Reading a nanobody interface on a bacterial DUF4258 protein

An arginine sits in a loop of the target, a bacterial DUF4258 domain-containing protein, just after a glutamate, an aspartate and a valine. It offers a binder both a charged tip and a long stem to lean on. The binder here is a nanobody, and every structure and binding outcome below is predicted by computation rather than measured.

Target sequence: MAANVLDQVRAAAAKKVLYLPHAVRQMSRPSRMISPAEVDAAIAAGELIEDYPEDVRGHSCLLLGSGDSGRPIHVVCAPKPDYLAIITAYIPHPEQWSADFKRRK

Starting nanobody: EVQLVESGGGLVQPGRSLTLSCAASGSTSSGDSTGWYRQAPGKQRELVAAIWDGVITYADSVKGRFTISRDNAKNSIYLQMNSLRPEDTALYYCARVDSDEPPETYWGQGTQVTVSS

This is the structural model for those sequences.
Amino acid sequence: MAANVLDQVRAAAAKKVLYLPHAVRQMSRPSRMISPAEVDAAIAAGELIEDYPEDVRGHSCLLLGSGDSGRPIHVVCAPKPDYLAIITAYIPHPEQWSADFKRRK
Amino acid sequence: EVQLVESGGGLVQPGRSLTLSCAASGSTSSGDSTGWYRQAPGKQRELVAAIWDGVITYADSVKGRFTISRDNAKNSIYLQMNSLRPEDTALYYCARVDSDEPPETYWGQGTQVTVSS
């Protein structure tokens, strides 16, 4: 029936994944070095933890995934008809997030 | 924190024009994504126009009549509304997405636009 945004994310990613310049900059920070493979894993197996239907960039959402060595990865993305836009990705800070990195402190 | 203040709303006759302004103040983190929403009574809030990452988008219902613009020096965005129709009557909100991790959307209080003869 109605697909949730995570289903739309995965369907869009199967077509094409495009990274916004901001996402590339954030993933490339020396303390992060988040790979596209880690983002792919978050899309495929991650959990939707926040929904942003009124993002001016389009309906976007926040995924929690598990990266290299089990580190938590947050990915903000927006499904488009022909591609998934990766808006940003980062390593959530434990001072700002619950122990499971799913809820804001 | 970002504070957004809209102005320029009012009562106008169909076919006339209005310009809405939105000034942002307070903490100015790196968010470039901003836009206008509107909400008519009994309806869901809808995006009218947005500027993000060099791209401008408009709702189909306003294309060709409304123009969004930004003045970075004044930290402000504008909505020029031409050829106004009664169906444009709504509370107009400015919105900005802060790209601090995670993203947050900030909203103004809104400015009323009423198009009636």

Residues are numbered sequentially along each chain, not by an antibody scheme. In the starting model, binder Ser33, Trp52 and Val97, one from each of the loops CDR1, CDR2 and CDR3, gather around that arginine, target Arg57. Framework residues Tyr37, Arg45 and Trp107 meet target Glu54, while CDR3 residues 101 to 104 reach target Arg32, Tyr52, Val76, Tyr90, Trp97 and Arg104. Each mutant is made from and compared with the baseline, the best design so far.

1. What verdict describes the predicted binding consequence of E101A with P103V? Decline, and a large one. In the baseline's CDR3, Glu101 forms a salt bridge with target Arg32 and lies against Tyr90, while binder Pro103 rests on target Tyr52 and Val76 and hydrogen-bonds through its backbone to Arg104. The mutant cannot be placed reliably, and the loss cannot be assigned to either substitution alone.

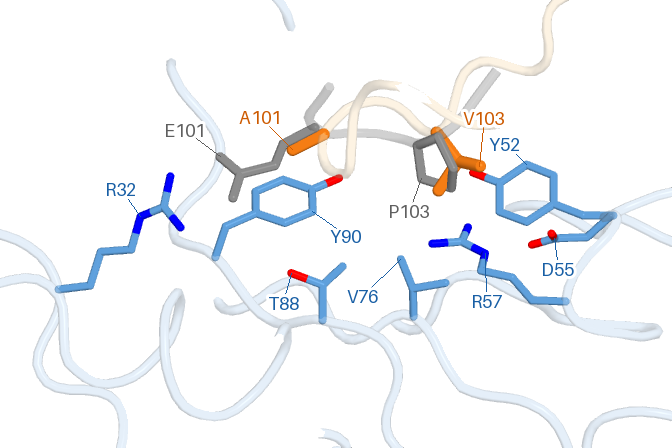
E101A and P103V near target Arg32, Tyr52, Val76 and Tyr90, with old side chains gray, new ones orange and target residues blue. Each close-up shows one of several predicted models, with close polar atoms joined by dashes; the text follows the consensus of the predictions, so the two can differ.

2. In short, what is the expected effect of T34M with E104N? Essentially none, so the baseline stays. CDR1 position 34 only grazes target Val56 with either side chain. In CDR3, Asn104 replaces the salt bridge to target Arg104 with a hydrogen bond. Binder Glu101 loses its bridge to target Arg32 but picks up Pro92 and the His93 backbone, and binder Val97 gains target Asp55. These exchanges may roughly cancel.

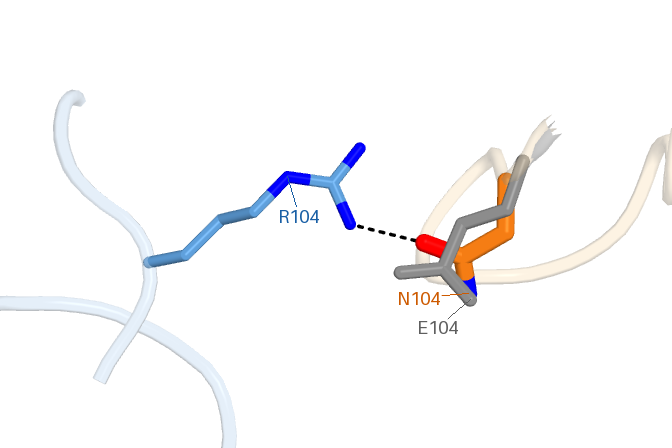
E104N beside target Arg104.

3. Does S33D with A95W reduce how well the binder holds the target? Yes, the predicted hold is greatly reduced. Ser33 of CDR1 sits against target Arg57, and Ala95, at the base of CDR3, just brushes target Val56. The mutant has no dependable pose. Either the added charge or the added bulk could be responsible, and the pair does not separate them.

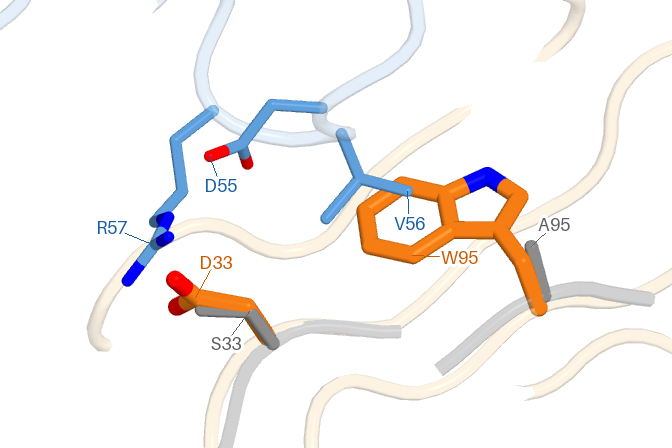
S33D and A95W laid onto the baseline pose, with target Asp55, Val56 and Arg57.

4. Would T34M alone disrupt binding? No, modelled binding looks undisturbed. Methionine, like threonine, makes only glancing contact with target Val56, so its extra length seems to find little use. Elsewhere, binder Val97 gains target Asp55 and the backbone of binder Ser99 hydrogen-bonds to target His22, without a clear benefit. The substitution is not kept.

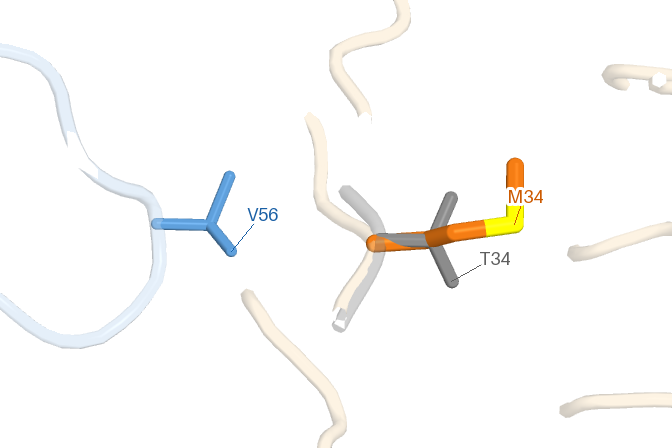
T34M beside target Val56.

5. Is binding enhanced by T34M with E101K? No, it is predicted to be sharply diminished. No trustworthy pose remains. Since T34M is neutral alone, suspicion falls on binder Lys101, which puts a positive charge where glutamate pairs with target Arg32 and touches Tyr90.

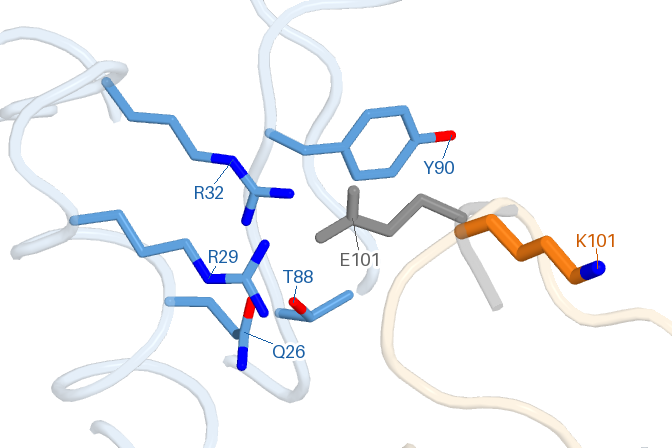
E101K among target Gln26, Arg29, Arg32, Thr88 and Tyr90.

6. Is P103W worth pursuing? No, it is predicted to bind far worse. The compact ring of binder Pro103 fits against target Tyr52 and Val76, and proline also restricts the backbone, which here bonds to target Arg104. Tryptophan is much larger and releases that restraint. Either change may matter, though the mutant gives no reliable pose to inspect.

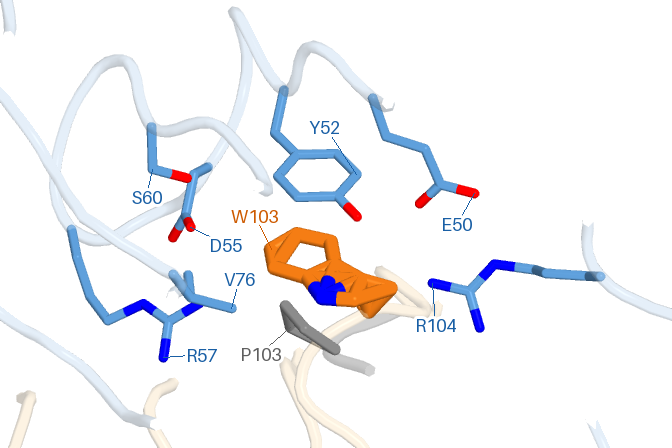
P103W with target Tyr52, Asp55, Arg57, Val76 and Arg104.

7. What does E101K alone do to predicted binding? Decline, by a wide margin. The complex is again uncertain, so lysine is enough to cause the loss without T34M. Binder Glu101 pairs with target Arg32, and target Arg29 is nearby, so a positive side chain is plausibly repelled from this patch.

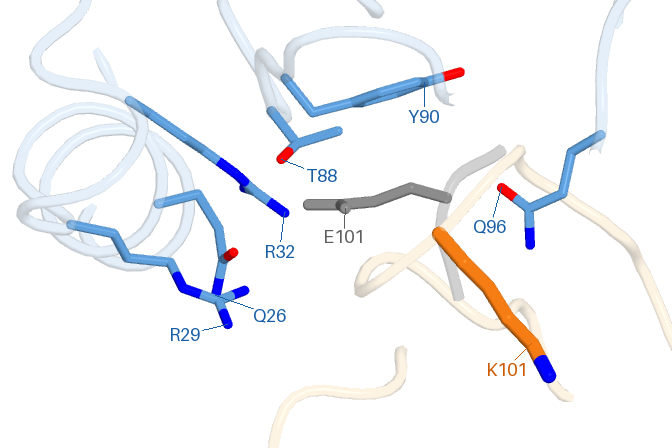
E101K with target Arg29, Arg32, Tyr90 and Gln96.

8. Briefly, what is the expected effect of W52Y? It is expected to enhance binding. In CDR2, Trp52 leans on target Arg57. Tyrosine keeps that contact, adds one with target Leu20 and hydrogen-bonds to Lys80, while binder Val97 gains target Asp55. The likely advantage is an aromatic ring that also carries a polar tip. W52Y enters the baseline, so both chains now have a Tyr52.

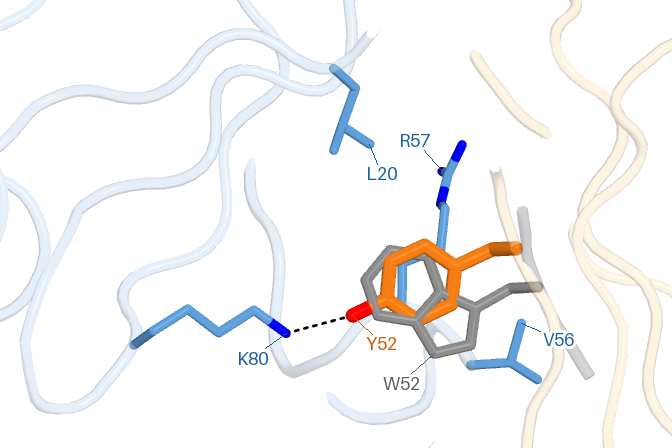
W52Y among target Leu20, Val56, Arg57 and Lys80.

9. Does P102W loosen the binder's hold? Yes, the computed hold is much weaker. Pro102 of CDR3 nestles against target Trp97 and Arg104, and with tryptophan there the binder finds no convincing placement. A larger ring offers more surface, but the consecutive prolines probably give CDR3 a shape that surface alone cannot replace.

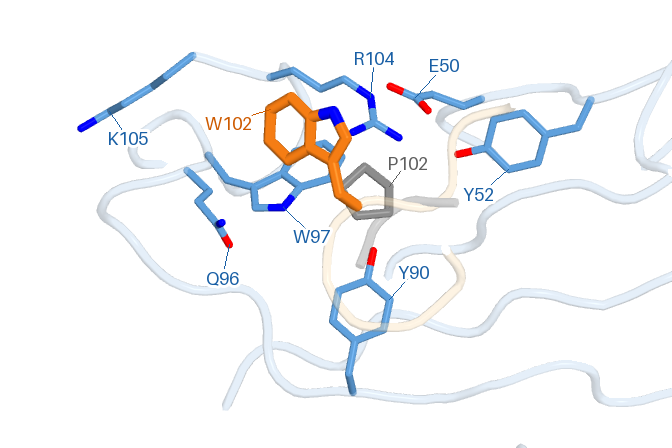
P102W near target Tyr90, Gln96, Trp97 and Arg104.

10. Would D53K disrupt binding? Yes, predicted binding is severely disrupted. Asp53 of CDR2 touches target Pro21 at the start of a helix, and the lysine mutant has no settled pose. Helix starts generally favor negative side chains, and target Arg25 is close, so reversing the charge is a plausible cause.

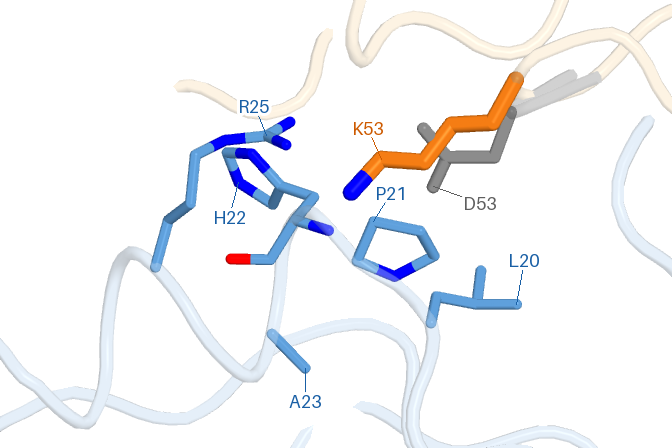
D53K laid onto the baseline pose, with target Leu20, Pro21, His22 and Arg25.

11. Is binding enhanced by Y52R? No, it is heavily diminished in the prediction. Binder Tyr52 contacts target Leu20, Arg57 and Lys80, whereas the mutant cannot be positioned with confidence. Arginine removes the aromatic ring and brings a positive charge toward two positive target residues, which probably makes it a poor match.

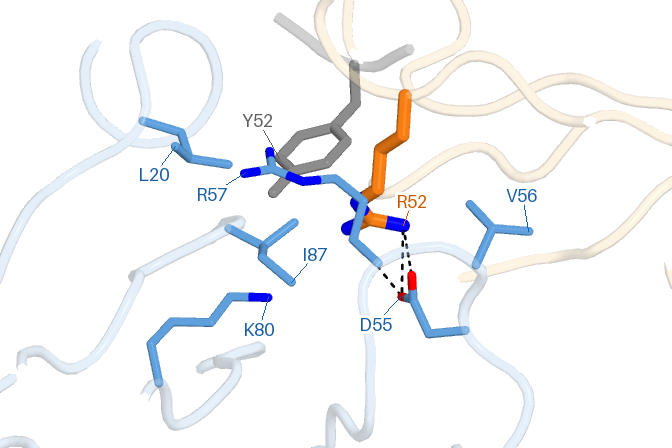
Y52R with target Leu20, Arg57 and Lys80.

12. Is V55I with T57E worth pursuing? Yes, it is predicted to bind better. Neither CDR2 position has a consistent target contact in the baseline. Now binder Glu57 forms a salt bridge with target Lys80, and binder Ile55 just reaches target Leu20. The bridge is the more substantial new contact, but neither substitution is tested alone, so the credit belongs to the pair. Both carry forward.

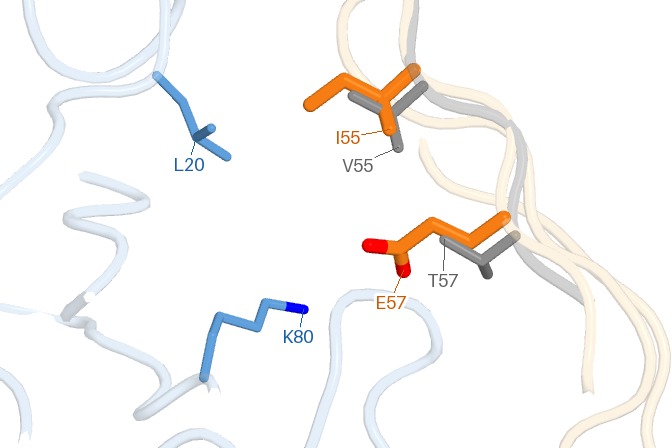
V55I and T57E beside target Leu20 and Lys80.

13. Which word sums up the predicted consequence of S33Y with Y52E? Decline, a steep one. Locally the contacts look attractive: binder Tyr33 meets target Val56 and Arg57, and binder Glu52 forms a salt bridge with that arginine. However, position 52 gives up target Leu20 and Lys80, and the pose shifts. Framework Tyr37 loses its packing on target Glu54 and its hydrogen bonds to the Glu54 and Asp55 backbone. New contacts from binder Pro102, Pro103 and Trp107 apparently do not compensate.

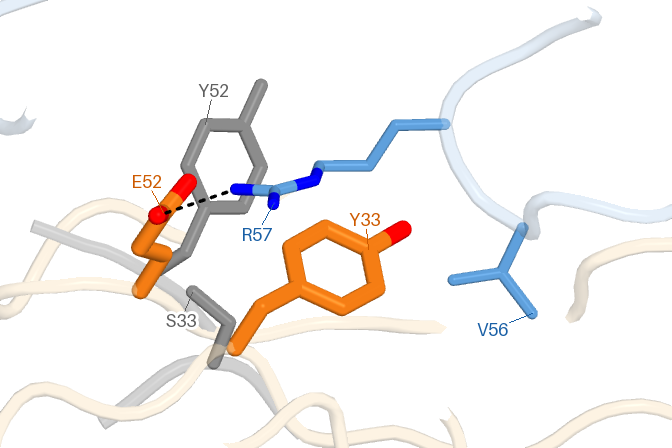
S33Y and Y52E with target Val56 and Arg57, the old binder laid onto the new pose.

14. Put shortly, what effect is expected from Y52L? It is expected to diminish binding greatly. Leucine is hydrophobic, but it has neither a flat ring to lay against target Arg57 nor a hydroxyl for Lys80, and no credible pose emerges. Taken with the other residues tried at binder position 52, this suggests a preference for an aromatic side chain.

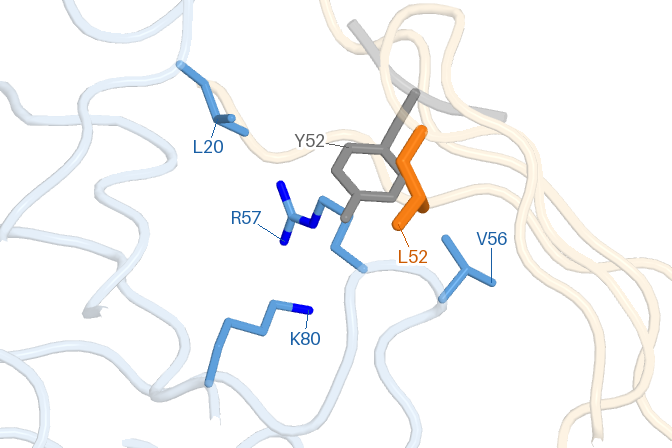
Y52L among target Leu20, Val56, Arg57 and Lys80.

15. Does A95G reduce the binder's hold? Yes, the modelled hold is reduced. Both residues scarcely reach target Val56, and binder Pro103 even regains a backbone hydrogen bond to target Arg104 that the current baseline lacks. The contacts do not explain the decline, though glycine may make the base of CDR3 too flexible.

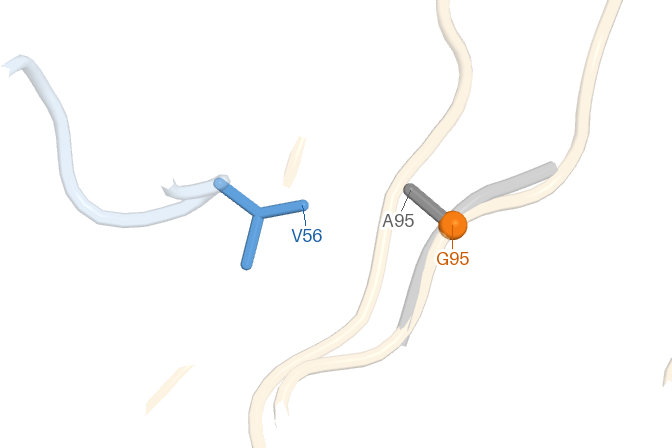
A95G beside target Val56.

16. Would P103Y disrupt binding? Yes, predicted binding is weakened. Binder Tyr103 still touches target Tyr52 and makes the backbone bond to Arg104, but trades Val76 for Asp55. Binder Glu101 loses its bridge to target Arg32, binder Val97 leaves target Arg57, and binder Tyr37 stops packing against target Glu54. Despite new hydrogen bonds to the target backbone at Val56 and His93, the larger ring seems to unsettle the wider interface.

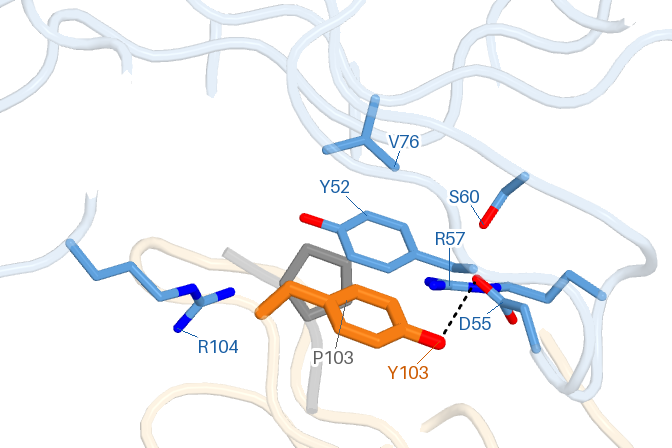
P103Y with target Tyr52, Asp55, Val76 and Arg104.

17. Is binding enhanced by T105F? Yes, it is predicted to be enhanced. Thr105 of CDR3 only skims target Glu54 and Asp55. Phenylalanine lies against target Tyr52 and Asp55, and the backbone bond from binder Pro103 to target Arg104 returns. The ring appears to cover surface that threonine leaves unused, with both prolines still in place. T105F joins the baseline.

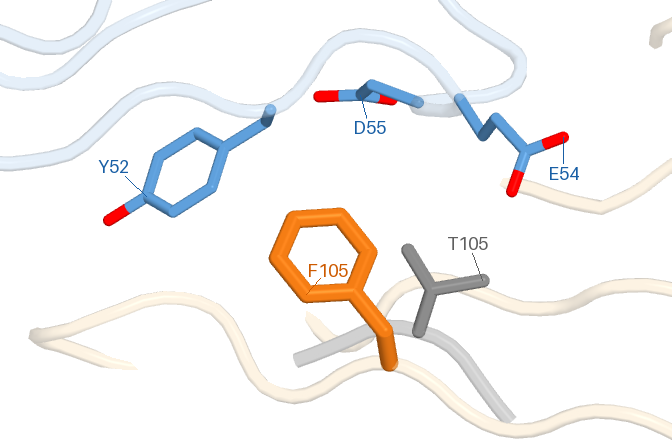
T105F beside target Tyr52, Glu54 and Asp55.

18. Is E101L worth pursuing? No, it is expected to bind much worse. Leucine might in principle lie against target Tyr90 as binder Glu101 does, but it cannot pair with target Arg32, and the mutant's placement is unreliable. Since an uncharged residue also fares badly here, losing the carboxylate seems costly even without a repelling charge.

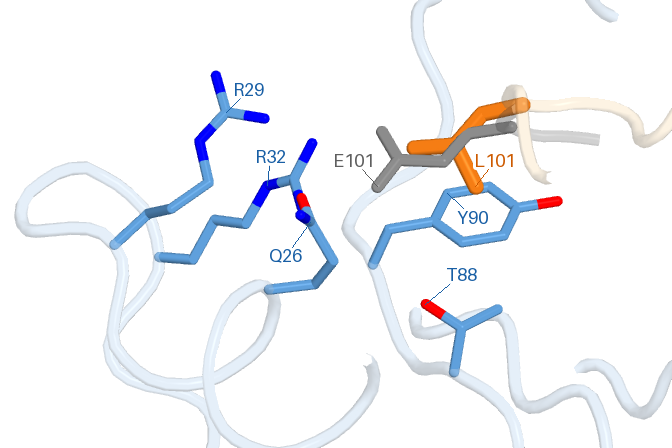
E101L laid onto the baseline pose, with target Arg29, Arg32 and Tyr90.

19. What verdict describes the predicted consequence of E101I with P103L? Decline, and it is large. Binder Ile101 makes no lasting contact, giving up target Arg32 and Tyr90. Binder Leu103 touches target Tyr52 and Arg104 but loses Val76 and the backbone hydrogen bond, and binder Pro102 parts from target Arg104. Both positions are sensitive alone, so both substitutions may contribute.

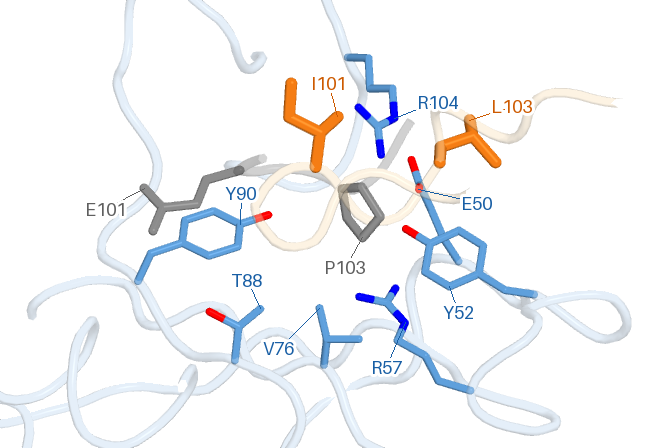
E101I and P103L with target Tyr52, Val76, Tyr90 and Arg104.

The best design of the series is the mutant from paragraph 17. It carries W52Y, V55I, T57E and T105F, has a confidently modelled interface, and is predicted to bind far better than the start.

Final nanobody: EVQLVESGGGLVQPGRSLTLSCAASGSTSSGDSTGWYRQAPGKQRELVAAIYDGIIEYADSVKGRFTISRDNAKNSIYLQMNSLRPEDTALYYCARVDSDEPPEFYWGQGTQVTVSS

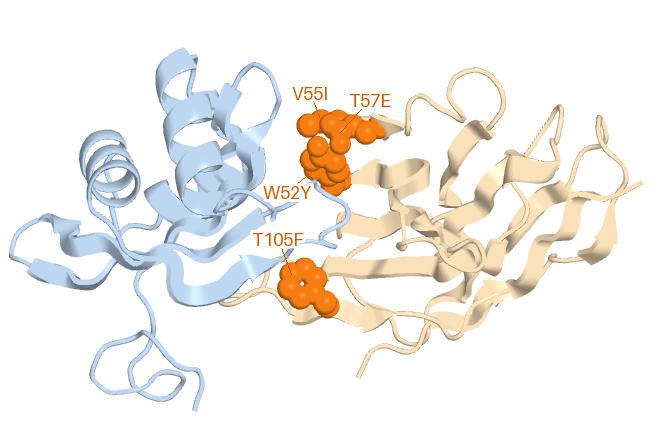
The whole final complex, with the target pale blue, the binder pale orange and the side chains that differ from the start as orange spheres.

The predictions favor a binder that surrounds the target loop from Glu54 to Arg57. In the final model, framework Tyr37 hydrogen-bonds to that loop's backbone, binder Arg45 and Trp107 meet target Glu54, binder Leu47 and Ala50 cover target Val56, and binder Ser33 and Val97 flank target Arg57. In CDR2, the favored choices are an aromatic residue at 52, best as tyrosine, aspartate at 53 by the helix start, and Ile55 together with Glu57, which pairs with target Lys80.

In CDR3, the predictions favor glutamate at 101, although its bridge to target Arg32 can lapse without a net cost. They also favor prolines at 102 and 103 and phenylalanine at 105 against target Tyr52. Binder positions 34 and 104 tolerate the changes tried. The choices to avoid are positive charge at binder positions 52, 53 and 101, leucine at 52 or 101, large aromatic rings in place of the prolines, and glycine at 95.